# Review of an antibody Fv designed against the plasminogen PAN domain

A valine, next to a phenylalanine on a β-strand, marked a hydrophobic spot on the target, the PAN domain of plasminogen from Notamacropus eugenii. The site around it included polar strand and loop residues and a helix that mixed charged and aliphatic side chains.

Target sequence: ESLENYIKTEGASLSNSQKKQFVASSTEECEALCEKETEFVCRSFEHYNKEQKCVIMSENSKTSSVERKRDVVLFEKRI

Starting Fv: VH: QITLKESGPTLVKPTQTLTLTCTFSGFSLSEPLIQLSWIRQPPGKALEWLALILSNGNAMNNPSLKSRLTVTKDTSKNQVVLTMTNMDPVDTATYYCARYGYYNAFDYWGQGTLVTVSS VL: DIQMTQSPSSLSTSVGDRVTITCRASQGISKQLAWYQQKPGKAPKLLIYEASKLQSGVASRFSGSGSGTDFTFTISSLQPEDVATYFCQQANILPLTFGQGTKLEIK

Computed backbone of the complex, before any changes:
Amino acid sequence: ESLENYIKTEGASLSNSQKKQFVASSTEECEALCEKETEFVCRSFEHYNKEQKCVIMSENSKTSSVERKRDVVLFEKRI
Amino acid sequence: QITLKESGPTLVKPTQTLTLTCTFSGFSLSEPLIQLSWIRQPPGKALEWLALILSNGNAMNNPSLKSRLTVTKDTSKNQVVLTMTNMDPVDTATYYCARYGYYNAFDYWGQGTLVTVSS
Amino acid sequence: DIQMTQSPSSLSTSVGDRVTITCRASQGISKQLAWYQQKPGKAPKLLIYEASKLQSGVASRFSGSGSGTDFTFTISSLQPEDVATYFCQQANILPLTFGQGTKLEIK
């Protein structure tokens, strides 16, 4: 359960890709949620530090548009 | 094993500040994705979420009550404290503390404490 | 804020009947919805999380379904001990919000 299996992009978000949202205080909590997900293949997550929020998604930057978004960190699973 | 219990005054006068304490056992607020929450229920009415306290000590308050609420934790005592200022008769409710688990649901609740706000 | 609207507000039916309660969210919440049972003078009890997953120790006659905005809670065969008020709760966005409740009674 290491973030080393993800590609980190600061200041980025995937448009129109969100599947589930959670209250979470850290990117490690977000990673745990993505790894636990069973209703879809979780390929990426975003942590919103200001909002204390995780968004987990089935898309990645190859399948969805990437936007600049302040105070958000995007993580995408390595293949 | 997992228990939560609310304690504090049951009668408060208008304009006074309410302080409630939740004492819990059987889990730690350091656990990932475990948060403790305050929820109230006016007699015969729907539940209203008040606040969450996160493992890092930050609180997320319901915006409808934002400046009135303070939530803090005391890790040495396994306690979370709700302070609510400027109480009014409409704030009469049963106040619960509840654990918000990593399935995004309130899986354990205290028994609740009725707080009556009256002259 | 996400409003949660339950239907019906009250229901009276017979032991053994199938009970259906619905909950509608004012915007999409995926499957991030929980159902609770509350008996008079007691705290709510979690029955179902993530729209359809049964909490440990909860009888199998309880079930849930739905995604997006429309959700259904079902008791397959009503038992006398199921007399209670039932609430849905969205878990997608803060502030967390609850339905107004459905009071279930036996004829």
């Amino acid at each position: 359960e290491s973030l080393e299996n993800y590609i980190k992009t600061e200041g980025a978000s995937l448009s129109n890709s969100q599947k589930k949202q959670f209250v979470a205080s850290s990117t490690e909590e977000c990673e745990a949620l993505c790894e636990k997900e069973t209703e879809f293949v979780c390929r990426s997550f975003e942590h919103y530090n200001k909002e204390q929020k995780c968004v987990i998604m089935s898309e990645n930057s190859k399948t969805s548009s990437v936007e600049r978004k302040r105070d958000v960190v995007l993580f995408e699973k390595r293949i | 094993q997992i228990t939560l219990k609310e304690s504090g005054p049951t009668l408060v006068k208008p304009t006074q500040t309410l302080t409630l304490t939740c004492t819990f056992s059987g889990f730690s607020l350091s656990e990932p994705l475990i948060q403790l929450s305050w929820i109230r229920q006016p007699p015969g009415k729907a539940l209203e979420w008040l606040a969450l306290i996160l493992s890092n000590g930050n609180a997320m308050n319901n915006p409808s009550l934002k400046s009135r609420l303070t939530v803090t934790k005391d890790t040495s005592k396994n306690q979370v404290v709700l302070t609510m200022t400027n109480m009014d008769p409409v704030d009469t409710a049963t106040y619960y503390c509840a654990r918000y688990g990593y399935y995004n649901a309130f899986d354990y609740w205290g028994q609740g404490t009725l707080v009556t706000v009256s002259s | 804020d996400i409003q949660m609207t339950q239907s019906p507000s009250s229901l009276s039916t017979s032991v053994g009947d199938r009970v259906t309660i619905t909950c509608r969210a004012s915007q999409g919440i995926s499957k991030q919805l929980a159902w609770y049972q509350q008996k008079p003078g007691k705290a709510p009890k979690l029955l179902i999380y993530e729209a359809s997953k049964l909490q440990s120790g909860v009888a199998s006659r309880f079930s849930g379904s739905g995604s997006g905005t429309d959700f259904t809670f079902t008791i397959s065969s009503l038992q006398p001990e199921d007399v209670a008020t039932y609430f849905c709760q969205q878990a997608n966005i803060l502030p967390l919000t609850f339905g107004q409740g459905t009071k279930l009674e036996i004829k």

All structures and outcomes described here were computed, and none was checked by experiment. Each round made one or two swaps in the best design so far, called the template. Residues are numbered sequentially along each chain, without an antibody numbering scheme.

Round 1. Alanine in place of heavy-chain Leu33 (CDR-H1), with arginine in place of heavy-chain Tyr100 (CDR-H3), underperformed the starting design in silico. Neither Fv could be placed reliably on the target, so no contacts explained the loss.

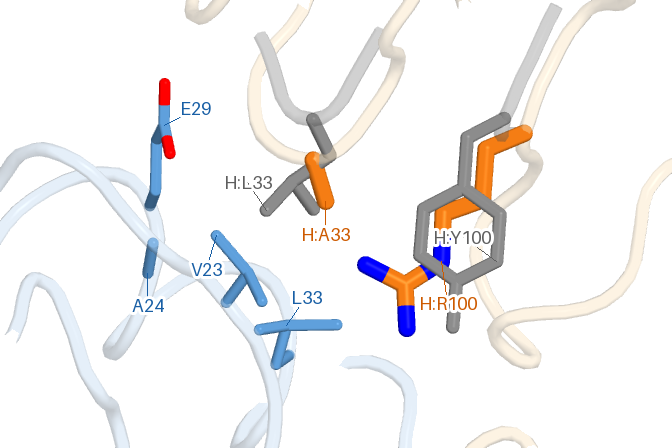
Heavy-chain Leu33 to alanine and Tyr100 to arginine, with old side chains gray, new ones orange, and target Val23, Ala24, Glu29 and Leu33 blue. Each close-up shows one of several predicted models, with close polar atoms joined by dashes; the text follows the consensus of the predictions, so the two can differ.

Round 2. With tyrosine in place of light-chain Leu94 (CDR-L3), the Fv was predicted to bind more weakly. The side chain became larger and aromatic, but its surroundings were too uncertain to interpret.

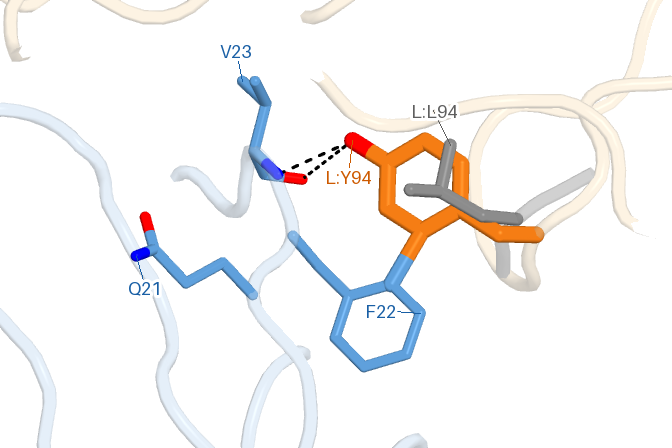
Light-chain Leu94 to tyrosine near target Gln21, Phe22 and Val23, with the old binder overlaid on the new pose.

Round 3. Serine in place of light-chain Lys53 (CDR-L2) underperformed in silico. The swap removed a long, positively charged side chain, and the binding mode remained unsettled.

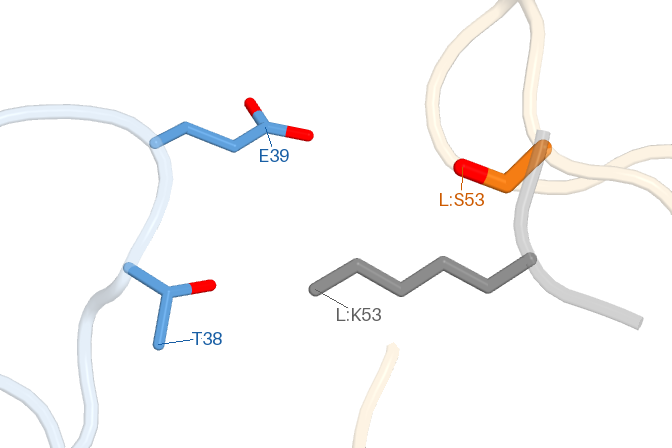
Light-chain Lys53 to serine, with target Thr38 and Glu39.

Round 4. Phenylalanine in place of light-chain Gln32 (CDR-L1) and glutamine in place of light-chain Asn92 (CDR-L3) together gave weaker predicted binding. Without a dependable structure or separate swaps, neither could be blamed.

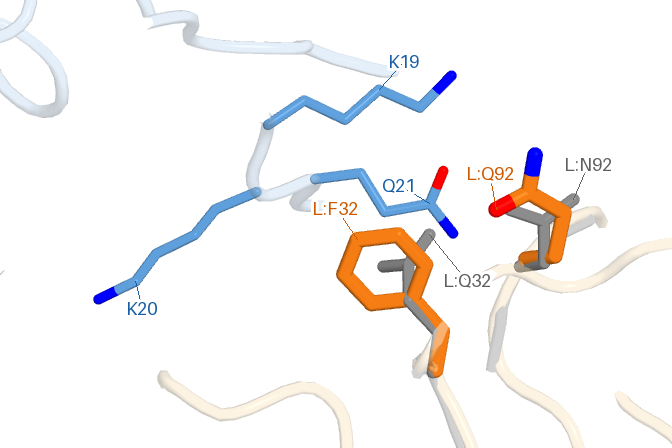
Light-chain Gln32 to phenylalanine and Asn92 to glutamine near target Lys19, Lys20 and Gln21, with the old binder overlaid on the new pose.

Round 5. Valine in place of light-chain Glu50 (CDR-L2) underperformed the template in silico. An acid gave way to a small hydrophobic group, with no trustworthy contacts before or after.

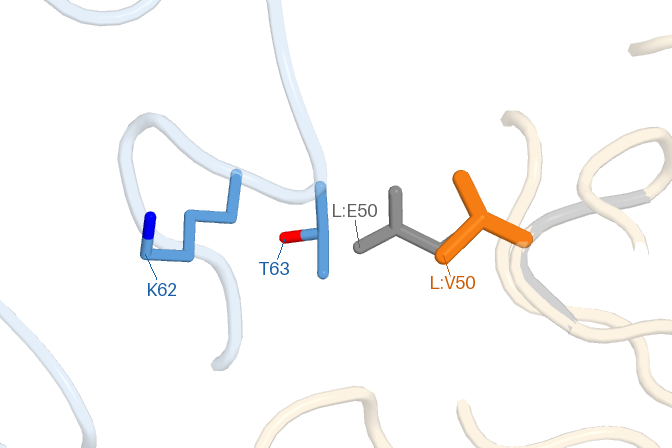
Light-chain Glu50 to valine near target Lys62 and Thr63, with the old binder overlaid on the new pose.

Round 6. An Fv with tryptophan in place of heavy-chain Leu33 was predicted to bind more weakly. The added aromatic bulk did not settle its orientation on the target.

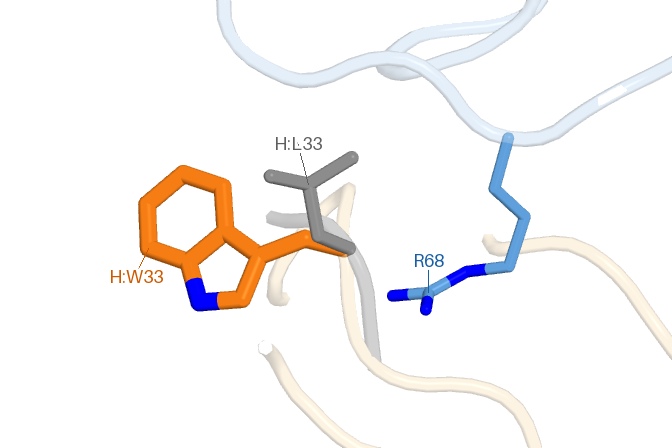
Heavy-chain Leu33 to tryptophan near target Arg68, with the old binder overlaid on the new pose.

Round 7. Phenylalanine in place of heavy-chain Leu52 (CDR-H2) probably underperformed in silico. Both complexes were too poorly defined to show what the ring changed.

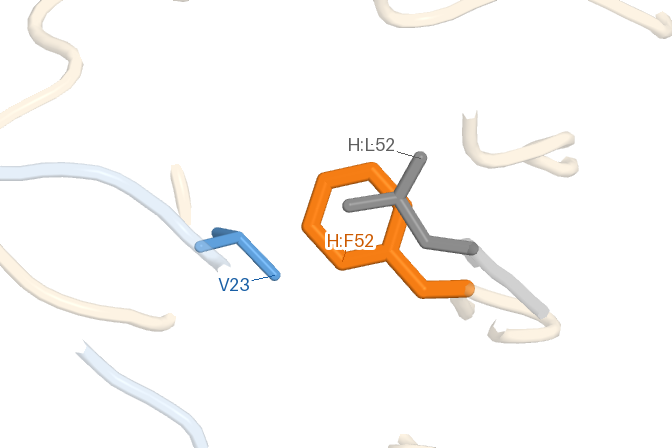
Heavy-chain Leu52 to phenylalanine, with target Val23.

Round 8. Methionine in place of heavy-chain Leu33, paired with tyrosine in place of light-chain Lys53, weakened predicted binding. Again there was no credible structure to explain it, and the starting design remained the template.

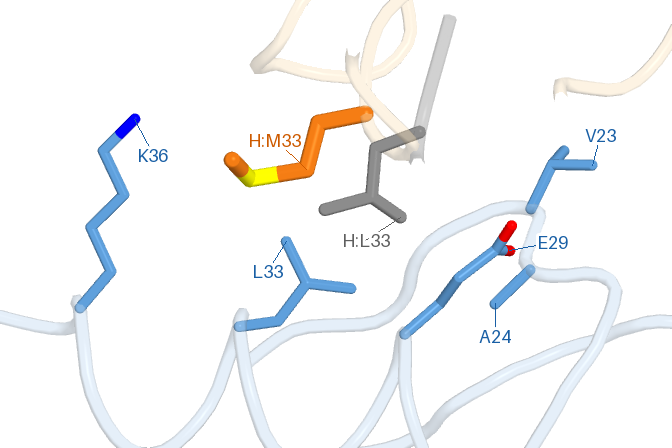
Heavy-chain Leu33 to methionine, with target Val23, Ala24, Glu29, Leu33 and Lys36.

Round 9. Leucine in place of heavy-chain Met60 (CDR-H2) outperformed the starting design in silico and was carried forward. The Fv now had an interpretable pose, with the leucine resting against target Val23 and Gln52. A branched side chain, less flexible than methionine, may have offered the valine a better-defined hydrophobic surface.

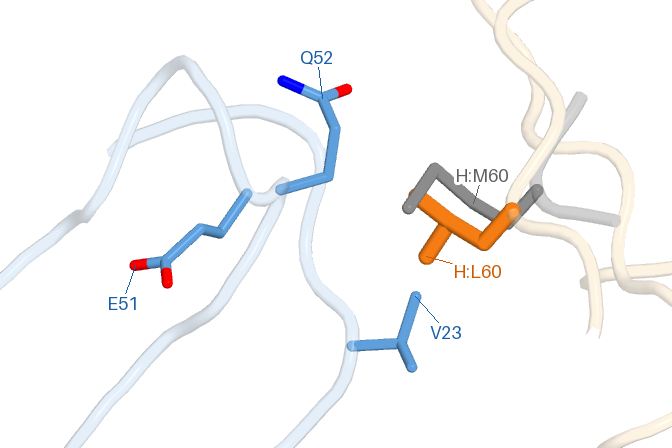
Heavy-chain Met60 to leucine, with target Val23, Glu51 and Gln52.

Round 10. With asparagine in place of heavy-chain Ser55 (CDR-H2) and leucine in place of light-chain Asn92, the Fv was predicted to bind slightly more tightly. The serine had only grazed target Ser25 and Glu29, whereas the longer amide hydrogen-bonded to both. Light-chain position 92 went from brushing target Lys20 and Gln21 to packing against Gln21. Elsewhere, light-chain Glu50 gained a salt bridge to target Lys20, while heavy-chain Leu60 left target Val23. Both swaps entered the template, their separate contributions unknown.

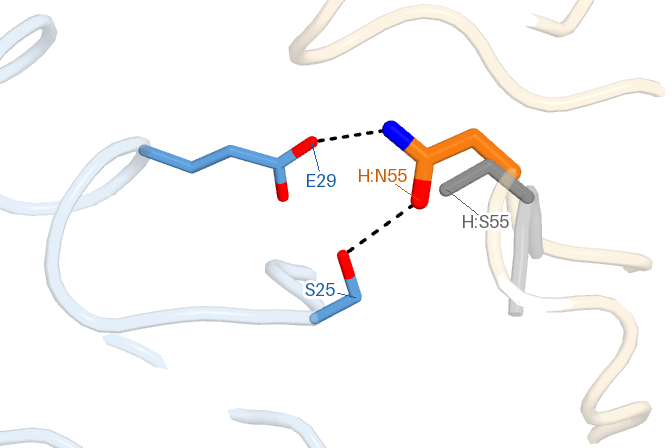
Heavy-chain Ser55 to asparagine, with target Ser25 and Glu29.

Round 11. Methionine in place of heavy-chain Tyr100 left predicted binding about level and was not kept. It lay against target Val23, which the tyrosine had scarcely reached, and heavy-chain Tyr102 met target Phe22. However, heavy-chain Asn104 lost its hydrogen bond to the backbone of target Gln21, and heavy-chain Leu54 parted from target Gln52. The gains and losses may have cancelled.

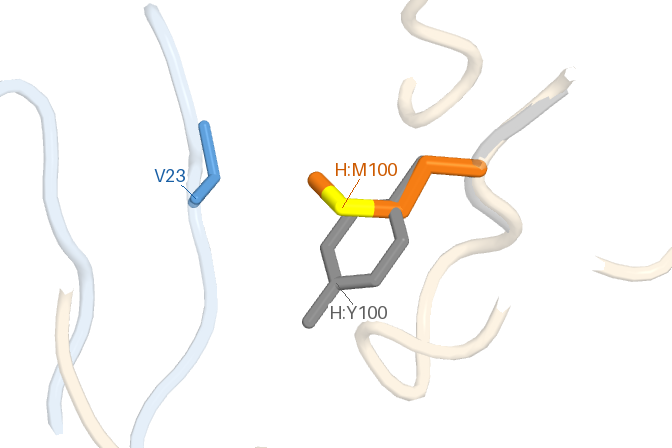
Heavy-chain Tyr100 to methionine, with target Val23.

Round 12. Valine in place of heavy-chain Leu33, with asparagine back in place of light-chain Leu92, underperformed in silico. Valine preserved the leucine's contacts with target Glu29 and Leu33, while asparagine exchanged packing against target Gln21 for a main-chain hydrogen bond. Heavy-chain Gln35 and Leu54 lost their packing with target Val23, although heavy-chain Leu60 regained it. A looser fit along the strand was a possible cause, traceable to neither swap alone.

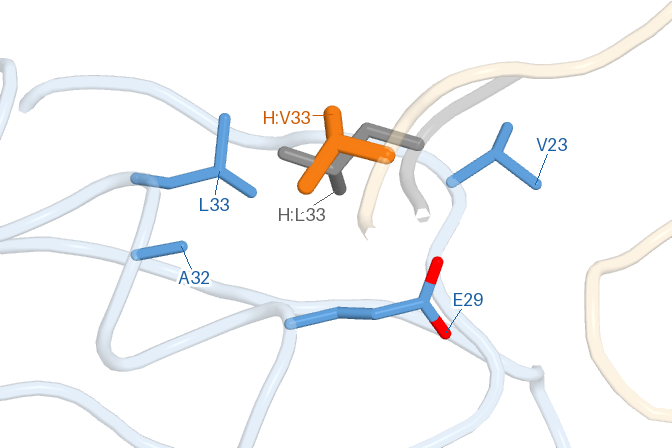
Heavy-chain Leu33 to valine, with target Val23, Glu29, Ala32 and Leu33.

Round 13. Leucine in place of heavy-chain Pro32 (CDR-H1) gave an Fv predicted to bind far more tightly, which became the template. Proline had touched target Glu29, and leucine covered Glu28 as well. The neighbouring heavy-chain Leu33 gave up its main-chain hydrogen bond to target Glu29 and spread onto target Ala32 and Lys36. Removing the proline ring plausibly let the loop settle along the helix, where the carbon stems of glutamate and lysine can accept hydrophobic partners.

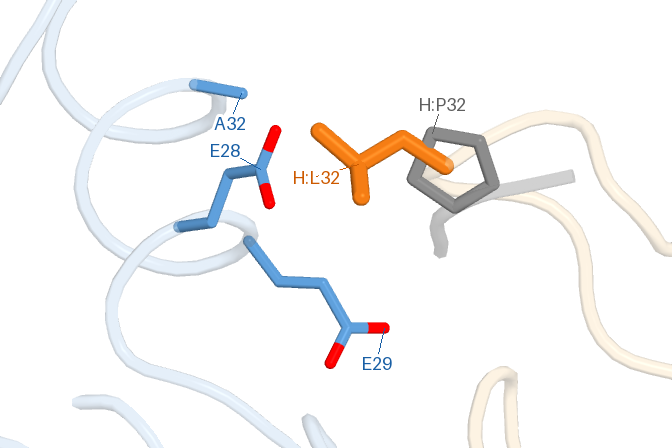
Heavy-chain Pro32 to leucine, with target Glu28, Glu29 and Ala32.

Round 14. Glycine in place of light-chain Ser30 (CDR-L1) slightly underperformed in silico. A faint contact with target Lys19 disappeared, and heavy-chain Leu60 left target Gln52, though heavy-chain Leu54 gained target Val23. These shifts explained little, and added loop flexibility may have contributed.

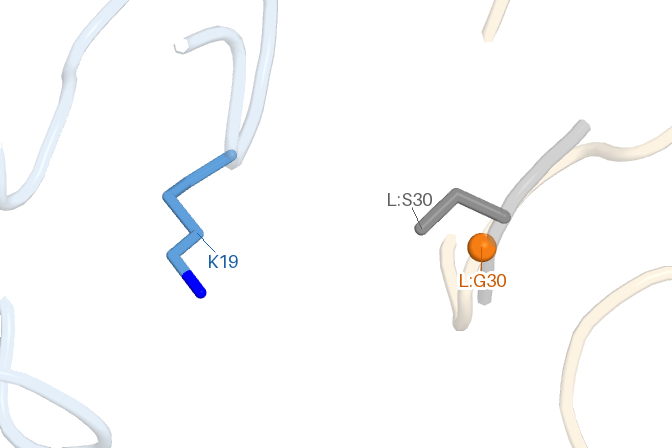
Light-chain Ser30 to glycine, with target Lys19.

Round 15. Isoleucine in place of heavy-chain Gly101 (CDR-H3), together with tryptophan in place of light-chain Leu96 (CDR-L3), outperformed the template in silico. The large indole reached target Val23, whereas the leucine had made no lasting target contact, and heavy-chain Asn55 settled against target Glu29. Neither glycine nor isoleucine engaged the target steadily. Fuller burial of the valine, a stiffer CDR-H3, or both could have helped, and the swaps were carried forward as a pair.

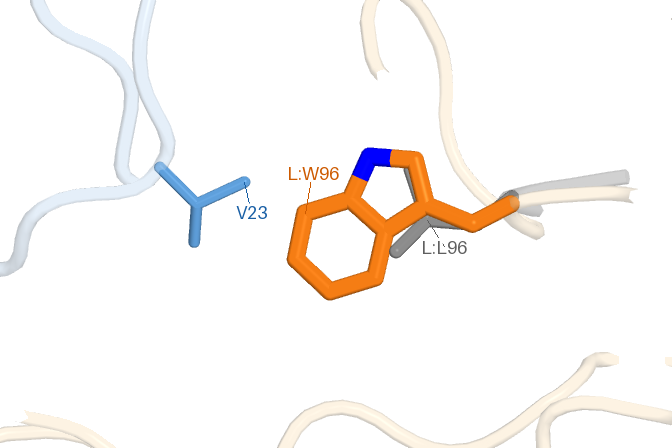
Light-chain Leu96 to tryptophan, with target Val23.

Round 16. With tryptophan in place of heavy-chain Leu33 in this template, the Fv was predicted to bind far more weakly. The ring still met target Glu29, Ala32 and Leu33 but missed Lys36. Heavy-chain Leu52 also lost target Val23, and heavy-chain Asn56 lost its main-chain hydrogen bond to target Ser25. New hydrogen bonds to target Ser25, Glu29 and Gln52 did not compensate, suggesting that the bulk had displaced more valuable packing.

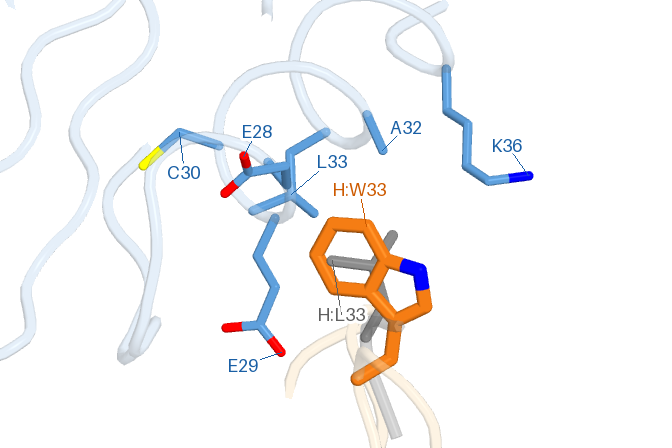
Heavy-chain Leu33 to tryptophan, with target Glu28, Glu29, Ala32, Leu33 and Lys36.

Round 17. Alanine in place of heavy-chain Leu33 underperformed in silico. It still touched target Leu33 and made a main-chain hydrogen bond to target Glu29, but its packing against target Glu29, Ala32 and Lys36 was gone. Heavy-chain Asn56 again lost its bond to target Ser25. Alanine seemed too short for a surface where tryptophan had seemed too large.

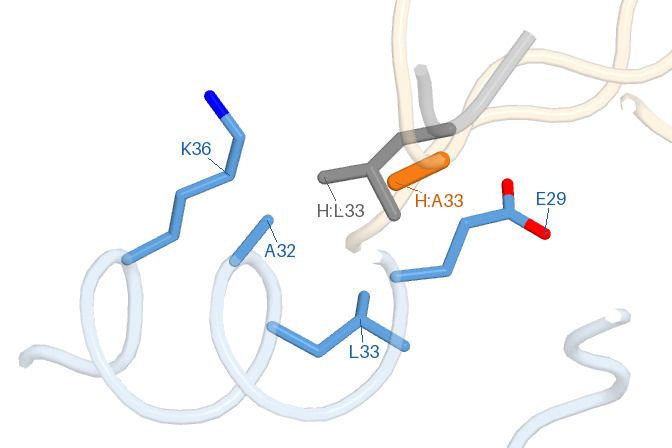
Heavy-chain Leu33 to alanine, with target Glu29, Ala32, Leu33 and Lys36.

The best design overall came from round 15: VH: QITLKESGPTLVKPTQTLTLTCTFSGFSLSELLIQLSWIRQPPGKALEWLALILNNGNALNNPSLKSRLTVTKDTSKNQVVLTMTNMDPVDTATYYCARYIYYNAFDYWGQGTLVTVSS VL: DIQMTQSPSSLSTSVGDRVTITCRASQGISKQLAWYQQKPGKAPKLLIYEASKLQSGVASRFSGSGSGTDFTFTISSLQPEDVATYFCQQALILPWTFGQGTKLEIK

It differed from the start by heavy-chain Leu32, Asn55, Leu60 and Ile101 and light-chain Leu92 and Trp96. It was predicted to bind far more tightly than the starting Fv, although confidence in its modelled interface was only moderate.

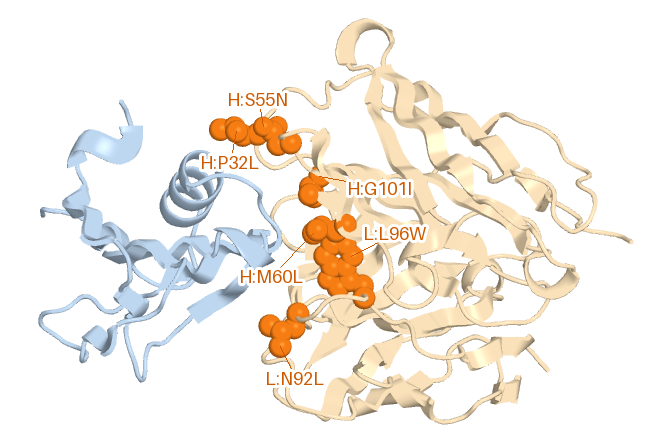
The whole final complex, with the target pale blue, the binder pale orange, and side chains that differ from the start as orange spheres.

Along the target helix, from Glu28 to Lys36, the predictions favored medium-sized aliphatic side chains, specifically leucines at heavy-chain positions 32 and 33. Around target Val23 and Gln52 they favored hydrophobic cover: heavy-chain Leu52 and light-chain Leu94 and Trp96 surrounded the valine, while heavy-chain Leu54 and Leu60 lay against the glutamine. Light-chain Leu92 extended this packing to target Gln21.

Polar groups completed the favored interface, though their roles rested mainly on the final model. The amides of heavy-chain Gln35 and Asn104 and light-chain Gln32 hydrogen-bonded to the backbone of the target strand, and light-chain Glu50 and Lys53 paired with target Lys20 and Glu39, respectively. The predictions argued against proline at heavy-chain position 32, much larger or smaller residues at heavy-chain position 33 and, mildly, glycine at light-chain position 30. Removing either CDR-L2 charge or putting an aromatic ring at light-chain position 94, and probably at heavy-chain position 52, was also disfavored, but those swaps were tried only before the Fv had a reliable pose.